A tryptophan on one of the target's strands was the most distinctive residue of the site, which also took in a proline-tyrosine-aspartate loop and parts of two helices. The target was a gammaproteobacterial protein annotated as dihydroorotate dehydrogenase, possibly one domain of it, and the binder was a nanobody.

Target sequence: MPLLIFCTCPDADIAEHLARELVAAKLAACVNILPGVRSVYAWQGAIESAGEHLLLIKSHRERYAELEALLKQLHPYDVPEIIALPIERGSADYLHWMNSCLAID

Starting nanobody: QVQLQESGGGLVQPGGSLRLSCAASGFTSGDSTISWVRQAPGEGREWVSFISKGDTYTYYADSVKGRFTIARDNVKNTLYLLMDSLKSDDTAVYYCAKIFLPAPSEHLGYWGQGTQVTVSS

Modelled complex:
Amino acid sequence: MPLLIFCTCPDADIAEHLARELVAAKLAACVNILPGVRSVYAWQGAIESAGEHLLLIKSHRERYAELEALLKQLHPYDVPEIIALPIERGSADYLHWMNSCLAID
Amino acid sequence: QVQLQESGGGLVQPGGSLRLSCAASGFTSGDSTISWVRQAPGEGREWVSFISKGDTYTYYADSVKGRFTIARDNVKNTLYLLMDSLKSDDTAVYYCAKIFLPAPSEHLGYWGQGTQVTVSS
């Protein structure tokens, strides 16, 4: 089962570092890095916001546990955002390429 | 009460060295990831370095790799940033920070008051 994983980072250099480590370890086929993300949340009775970068990580169920462990190891937050959605459908050629990148099959 | 207190900043010439300290109180620093973040006048914040909980991983921004070293003394509950080969571009206020939530802001983490580092010819 292919997965799309969301993870936020505080700056561009950390986002690039995490993305490169995941791809090099064959835990992600591709990572998109989206700048200009505004995160809005409640903190100590107030609504706060911060600028972040978003990683869109294309991976697979078979790699998820190791992917999460590496992100937690390399992330500056105590509780980093790491959430996954199943990719219900994708183009066959692209999904095949993803599996080859992850050494699945 | 979680508190972080920076010290060790100052004025130094290019090529010089400084050692910044971050005294932690109200928590065991070794159980947390602690970051050094800097802000130059008119610039956004830059994550310079961090050390993961348990001291298992250290991160350095490309701009400081090979020149800066982060360390933690778990006995003194204190973090250090050893800065060598300082350049004018390193001039900034340096903060140590414990960021708990996934979306950090100046209000969401625990930040020290900052210590000024000035590198001038």

Nothing was measured in a laboratory: the structures were predicted, and each effect was judged from the model's assessment of the interface. Numbering is sequential along each chain and follows no antibody scheme.

Initially, the binder's third complementarity-determining region (CDR3) lay across that tryptophan, target Trp43, and along target Tyr77, Asp78 and Val79. Its CDR1, CDR2 and framework Trp47 covered target Pro76 and the nearby helices. Each step modified the best design so far, called the reference, and was compared with it.

## Step 1: Tyr59→Asn and Leu108→Lys

Tyr59→Asn in CDR2 and Leu108→Lys in CDR3 were together predicted to weaken binding greatly. The tyrosine had rested against target Ile14 and His17, and the leucine against target Tyr41 and Trp43. The variant could not be placed reliably, so lost nonpolar packing was only a plausible explanation.

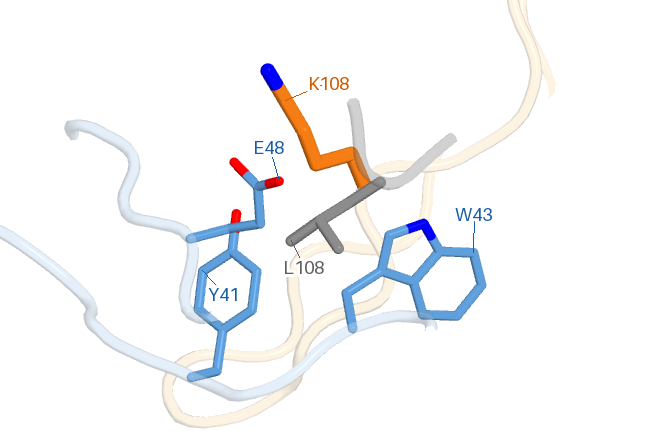
Leu108→Lys is shown with the variant overlaid on the earlier pose, the old side chain in gray, the new in orange, and target Tyr41, Trp43 and Glu48 in blue. These views use one predicted model apiece and draw its polar contacts as dashes; only those that persist from model to model count as bonds in the text.

## Step 2: Phe50→Ile and Lys98→His

With Phe50→Ile and Lys98→His, computed binding went down. The CDR2 phenylalanine had covered target Leu74, His75 and Pro76; isoleucine kept only the proline and added target Ile14. In CDR3, a salt bridge to target Asp78 became a hydrogen bond, and binder Phe100 lost its packing against target Val79. Either replacement could have been responsible.

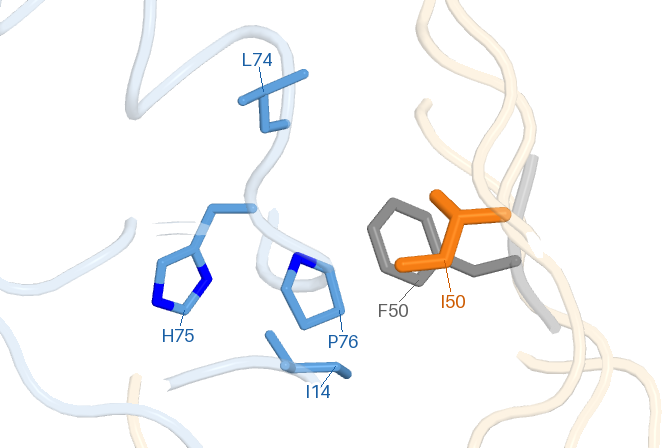
Phe50→Ile is shown beside target Ile14, Leu74, His75 and Pro76.

## Step 3: Phe50→His, Leu101→Val and Pro104→Trp

The variant carrying Phe50→His, Leu101→Val and Pro104→Trp came out behind in the prediction. Binder Phe50 had lain on target Leu74 through Pro76, the leucine on target Trp43, and the proline on target Glu52 and Tyr77. No dependable pose emerged to show which of these patches had suffered.

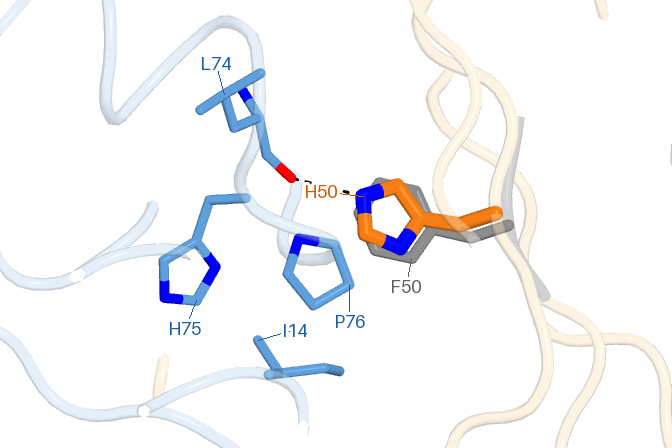
Phe50→His appears with target Ile14, Leu74, His75 and Pro76.

## Step 4: Thr33→Ile

Thr33→Ile in CDR1 left predicted binding about the same, and the starting design remained the reference. Both side chains sat against target Pro76, although a backbone hydrogen bond to target Asp78 disappeared. The position apparently accepted a branched side chain with or without a hydroxyl.

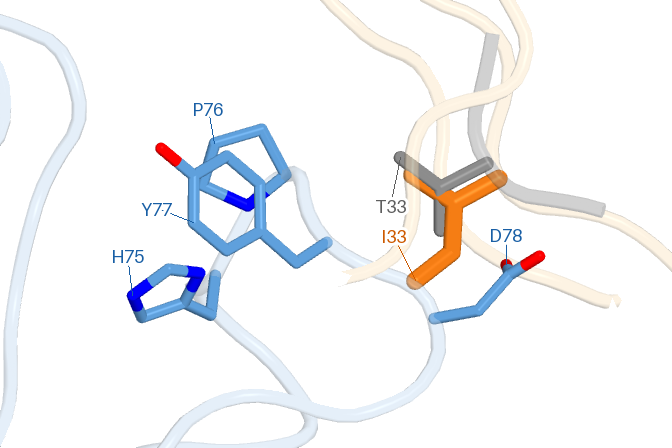
Thr33→Ile is drawn near target His75, Pro76, Tyr77 and Asp78.

## Step 5: Ser35→Phe and Phe100→Leu

Ser35→Phe with Phe100→Leu made the nanobody far less likely to bind, by the model. The CDR1 serine had grazed target Pro76, while binder Phe100 had met target Val79 through packing and a hydrogen bond between backbones. Crowding at position 35 or loss of the ring at 100 may have mattered, but the new placement was too uncertain to tell.

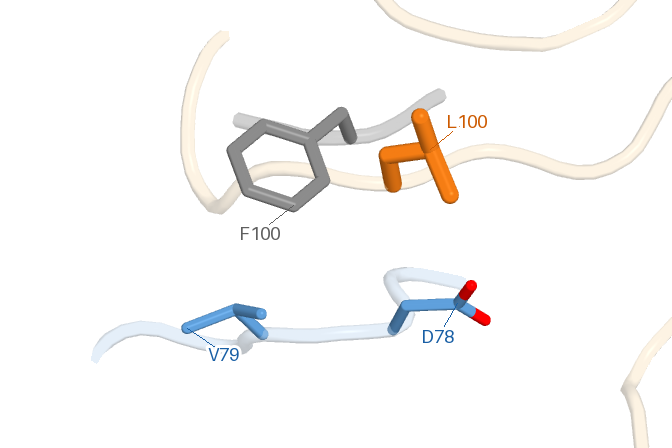
Phe100→Leu is shown with target Asp78 and Val79.

## Step 6: Pro104→Ser and Leu108→Gly

Two CDR3 replacements, Pro104→Ser and Leu108→Gly, were predicted to strengthen binding, and both entered the reference. The proline had leaned on target Glu52 and Tyr77, whereas serine only brushed target Ala50. Glycine kept just a trace of the leucine's contact with target Tyr41 and Trp43.

Binder Pro102 and Ala103 also lost some packing, but binder Phe100 now reached target Trp43. A less bulky, more flexible loop may have allowed this aromatic contact, though the contacts alone did not clearly explain the gain.

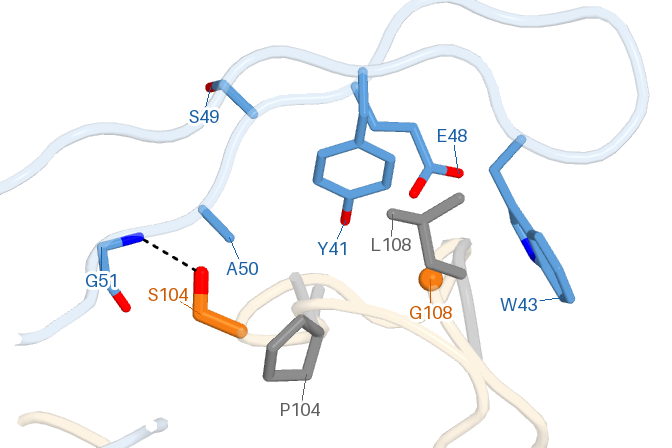
Pro104→Ser and Leu108→Gly are shown near target Tyr41, Trp43, Glu48 and Ala50, with the old binder overlaid on the new pose.

## Step 7: Tyr110→Val

After Tyr110→Val, the design was predicted to bind more weakly. In the reference, this tyrosine at the end of CDR3 lay against target Trp43; valine made no lasting target contact. Binder Ala103 gained packing and a backbone hydrogen bond with target Tyr41, which apparently did not make up for the lost ring.

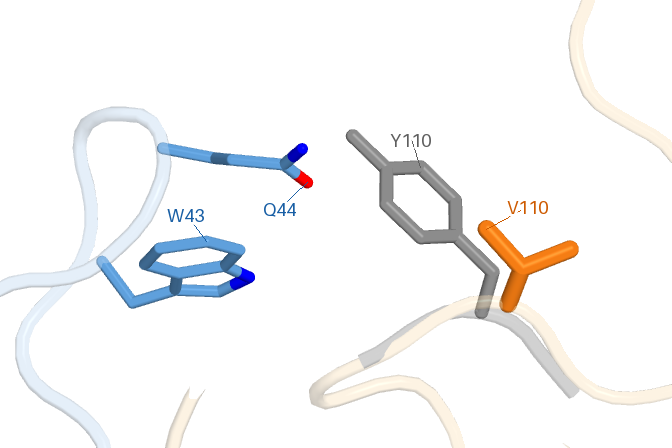
Tyr110→Val appears beside target Trp43 and Gln44.

## Step 8: Leu101→Gly and His107→Asn

With Leu101→Gly and His107→Asn, computed binding went up, and the pair was carried forward. The leucine by then only skimmed target Trp43, Tyr77 and Val79, so glycine gave up little. Asparagine preserved the histidine's backbone hydrogen bond to target Trp43 and its packing against target Glu48.

Binder Phe100 exchanged packing against target Asp78 for a hydrogen bond between their backbones. The adjacent glycine may have eased this pairing, but it was not tested alone.

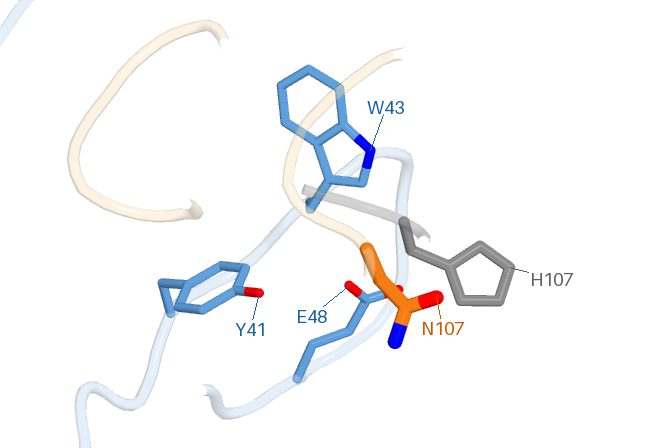
His107→Asn is drawn with target Tyr41, Trp43 and Glu48.

## Step 9: Tyr59→Leu and Ser105→Lys

Tyr59→Leu combined with Ser105→Lys came out far behind in the prediction. Leucine still met target Ile14 and His17, while lysine lost the serine's faint contact with target Ala50. Binder Trp47 lost its packing against target Pro10, and its backbone hydrogen bond to target Asp11 gave way to packing. Binder Asp62 also replaced Glu46 near the like-charged target Asp13. These changes suggested an unfavorable shift of the framework.

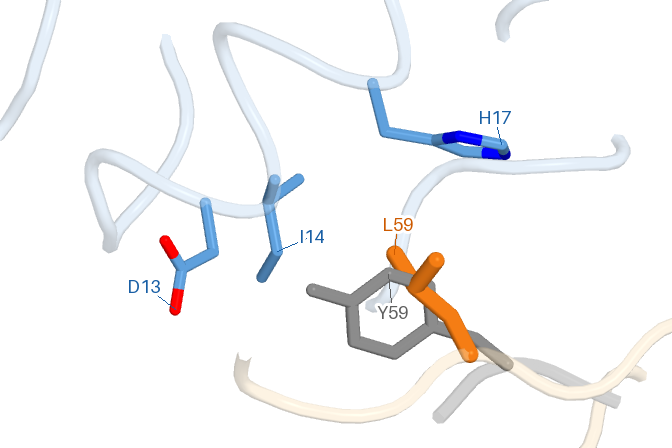
Tyr59→Leu is shown near target Asp13, Ile14 and His17.

## Step 10: Ser52→Lys, Asn107→Phe and Gly108→Pro

Ser52→Lys, Asn107→Phe and Gly108→Pro were jointly predicted to weaken binding. Where the CDR2 serine had grazed target Gln73, lysine packed against it and hydrogen-bonded to the backbone of target Lys72 and His75. Proline settled against target Tyr41, but phenylalanine lost the asparagine's contacts with target Trp43 and Glu48. That loss, or stiffening at position 108, may have outweighed the additions.

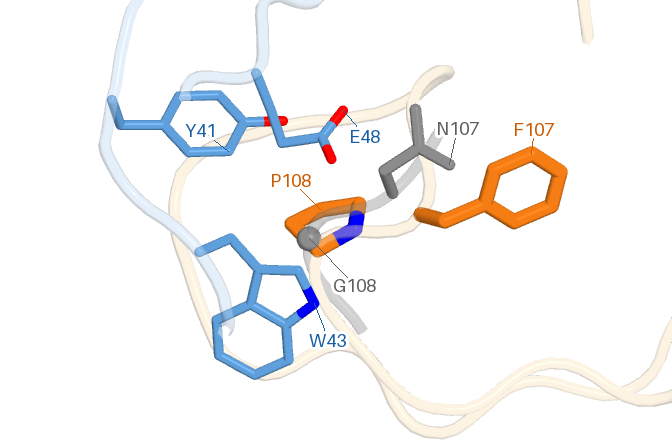
Asn107→Phe and Gly108→Pro appear with target Tyr41, Trp43 and Glu48.

## Step 11: Thr33→Ile, Ser105→Pro and Glu106→Pro

The design with Thr33→Ile, Ser105→Pro and Glu106→Pro was more likely to bind, by the model, and became the reference. Position 33 stayed on target Pro76, and neither proline made steady target contact, much like the residues they replaced. Binder Pro102, however, gained packing against target Ser39 and Glu52 and a backbone hydrogen bond to target Tyr41, while binder Asn107 lost its bond to target Trp43.

Since Thr33→Ile alone had been neutral in an earlier background, the prolines probably helped by shaping CDR3.

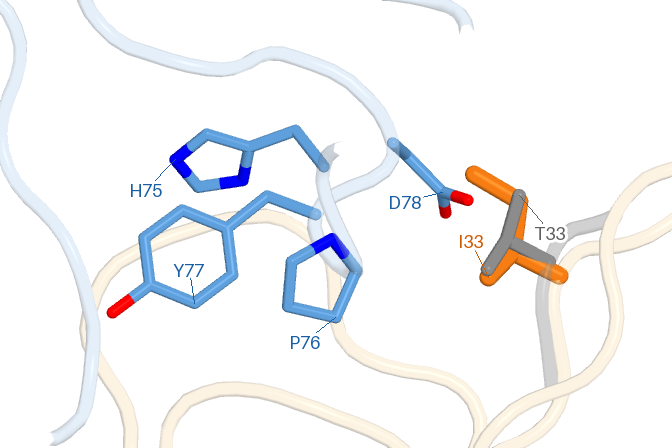
Thr33→Ile is shown beside target His75, Pro76, Tyr77 and Asp78.

## Step 12: Ile33→Tyr and Ser104→Tyr

Ile33→Tyr and Ser104→Tyr sent computed binding sharply down. Binder Tyr33 kept target Pro76 and added contacts with target Lys72, His75 and Asp78. Binder Tyr104, replacing a scarcely engaged serine, hydrogen-bonded to target Thr8 and Glu52 and lay against target Tyr77. Meanwhile, binder Pro102 lost its hold on target Ser39 and Tyr41, suggesting that the added bulk had displaced the loop.

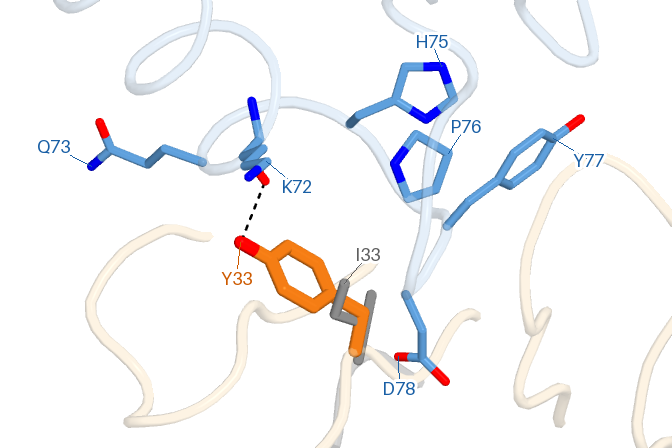
Ile33→Tyr is drawn among target Lys72, His75, Pro76 and Asp78.

## Step 13: Pro102→Asp and Ala103→Met

With Pro102→Asp and Ala103→Met, the nanobody was predicted to bind more weakly. The proline had engaged target Ser39, Tyr41 and Glu52, and the alanine had brushed target Tyr41 and Ala50. Neither new residue held a stable contact. Aspartate was plausibly a poor match for a patch containing a glutamate.

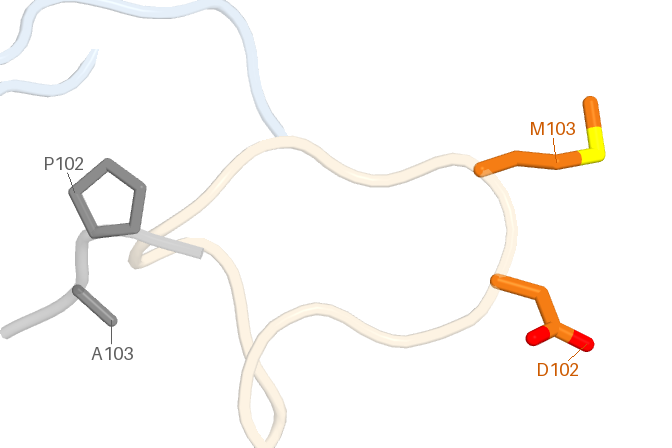
Pro102→Asp and Ala103→Met are shown with the old binder overlaid on the new pose and no target residue near enough to draw.

## Step 14: Lys98→His and Ala103→Met

Pairing Lys98→His with Ala103→Met put the design behind in the prediction. The salt bridge to target Asp78 dwindled to a glancing contact, and methionine, like alanine, only grazed the target. Binder Phe100 and Pro102 also lost contacts. As in step 2, the result was consistent with a mostly uncharged histidine substituting poorly for lysine, though neither step isolated it.

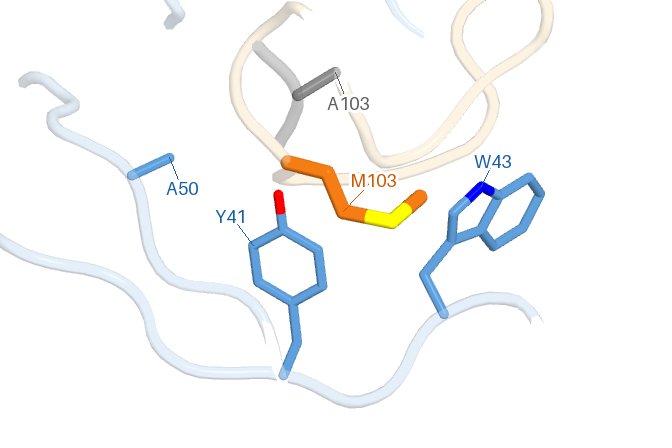
Ala103→Met appears near target Tyr41, Trp43 and Ala50.

## Step 15: Tyr59→Asn, Ser104→Thr and Gly109→Lys

Tyr59→Asn, Ser104→Thr and Gly109→Lys left the design much less likely to bind, by the model. The tyrosine had covered target Ile14 and His17, whereas the serine and glycine had made only marginal contacts. Without a trustworthy pose the cause stayed open, but this was the third large drop involving binder Tyr59.

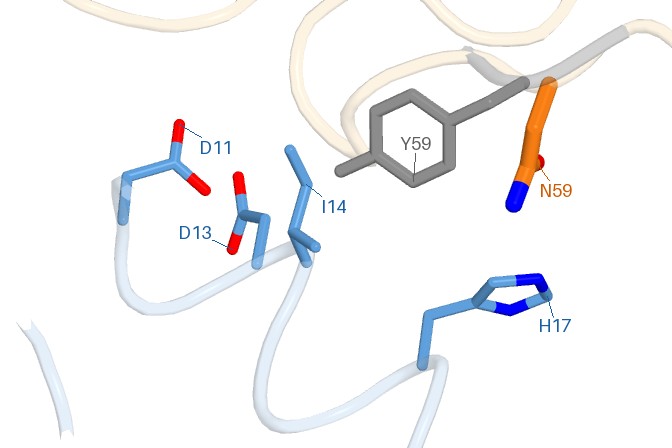
Tyr59→Asn is shown near target Asp11, Asp13, Ile14 and His17, with the variant overlaid on the earlier pose.

## Step 16: Ile99→Ala

The Ile99→Ala variant was predicted to bind more tightly and became the reference. Alanine retained both the packing against target Tyr77 and the backbone pairing with target Asp78, and binder Asn107 gained packing against target Trp43. The larger side chain was evidently unnecessary, and trimming it may have let CDR3 settle better.

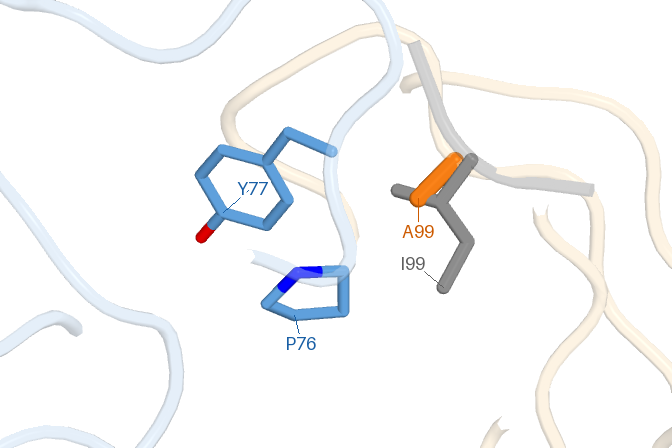
Ile99→Ala is drawn beside target Pro76 and Tyr77.

## Step 17: Ser35→Ile, Phe50→His and Gly109→Asn

After Ser35→Ile, Phe50→His and Gly109→Asn, computed binding went down steeply. The serine and glycine had lightly touched target Pro76 and Trp43, respectively, and the phenylalanine had spanned target Leu74 through Pro76. Crowding or a more polar ring may have been at fault, but the model found no reliable arrangement to examine.

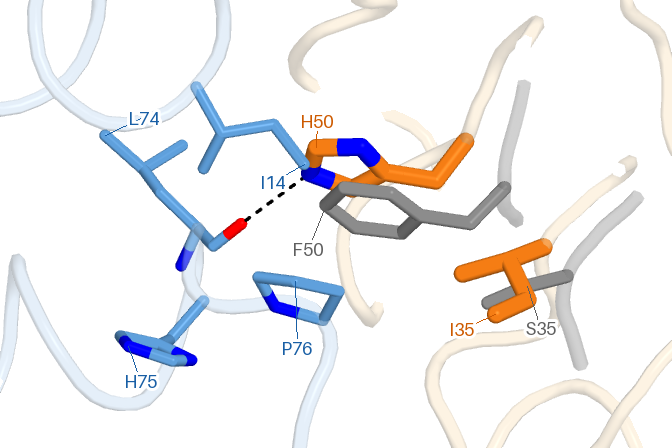
Phe50→His and Ser35→Ile appear with target Ile14, Leu74, His75 and Pro76.

## The final design and the target's preferences

The best design was that of step 16, which came out far ahead of the start in the prediction and had a confidently modelled interface. It carried Thr33→Ile, Ile99→Ala, Leu101→Gly, Pro104→Ser, Ser105→Pro, Glu106→Pro, His107→Asn and Leu108→Gly.

Final nanobody: QVQLQESGGGLVQPGGSLRLSCAASGFTSGDSIISWVRQAPGEGREWVSFISKGDTYTYYADSVKGRFTIARDNVKNTLYLLMDSLKSDDTAVYYCAKAFGPASPPNGGYWGQGTQVTVSS

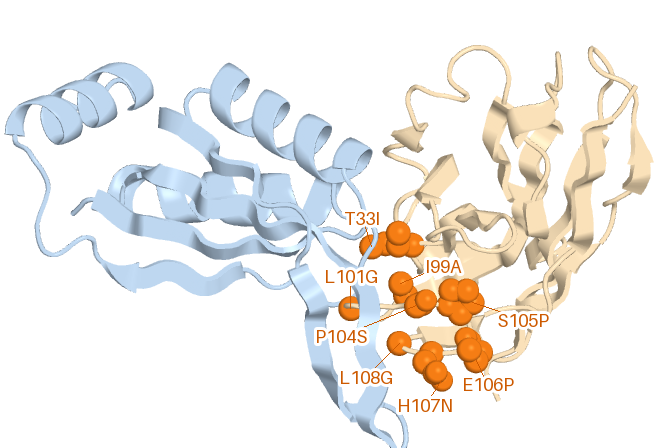
The final complex is shown with the target in pale blue, the binder in pale orange, and side chains that differ from the start as orange spheres.

The predictions favored an aromatic binder surface, with Phe50 over target Leu74 through Pro76, Tyr59 against target Ile14 and His17, and the binder's Phe100 and Tyr110 on target Trp43. Of these, only Tyr110 was tested alone. Binder Trp47 and Tyr57 extended that surface but were never varied. Target Asp78 was best served by a positively charged lysine at binder position 98 and by backbone pairing with positions 99 and 100.

Elsewhere in CDR3, the model preferred small or shape-setting residues: alanine at 99, glycine at 101 and 108, serine at 104, and proline at 105 and 106. These accompanied binder Pro102 against target Ser39, Tyr41 and Glu52, and a compact polar residue, binder Asn107, against target Trp43 and Glu48.

The predictions argued against removing the interface aromatics, Lys98 or Pro102, and against adding bulk at binder positions 35, 103, 104 and 109, although most of that evidence came from combined replacements. Extra contacts from larger side chains did not ensure better computed binding, and every gain coincided with new contacts made by CDR3 residues left unchanged in that step.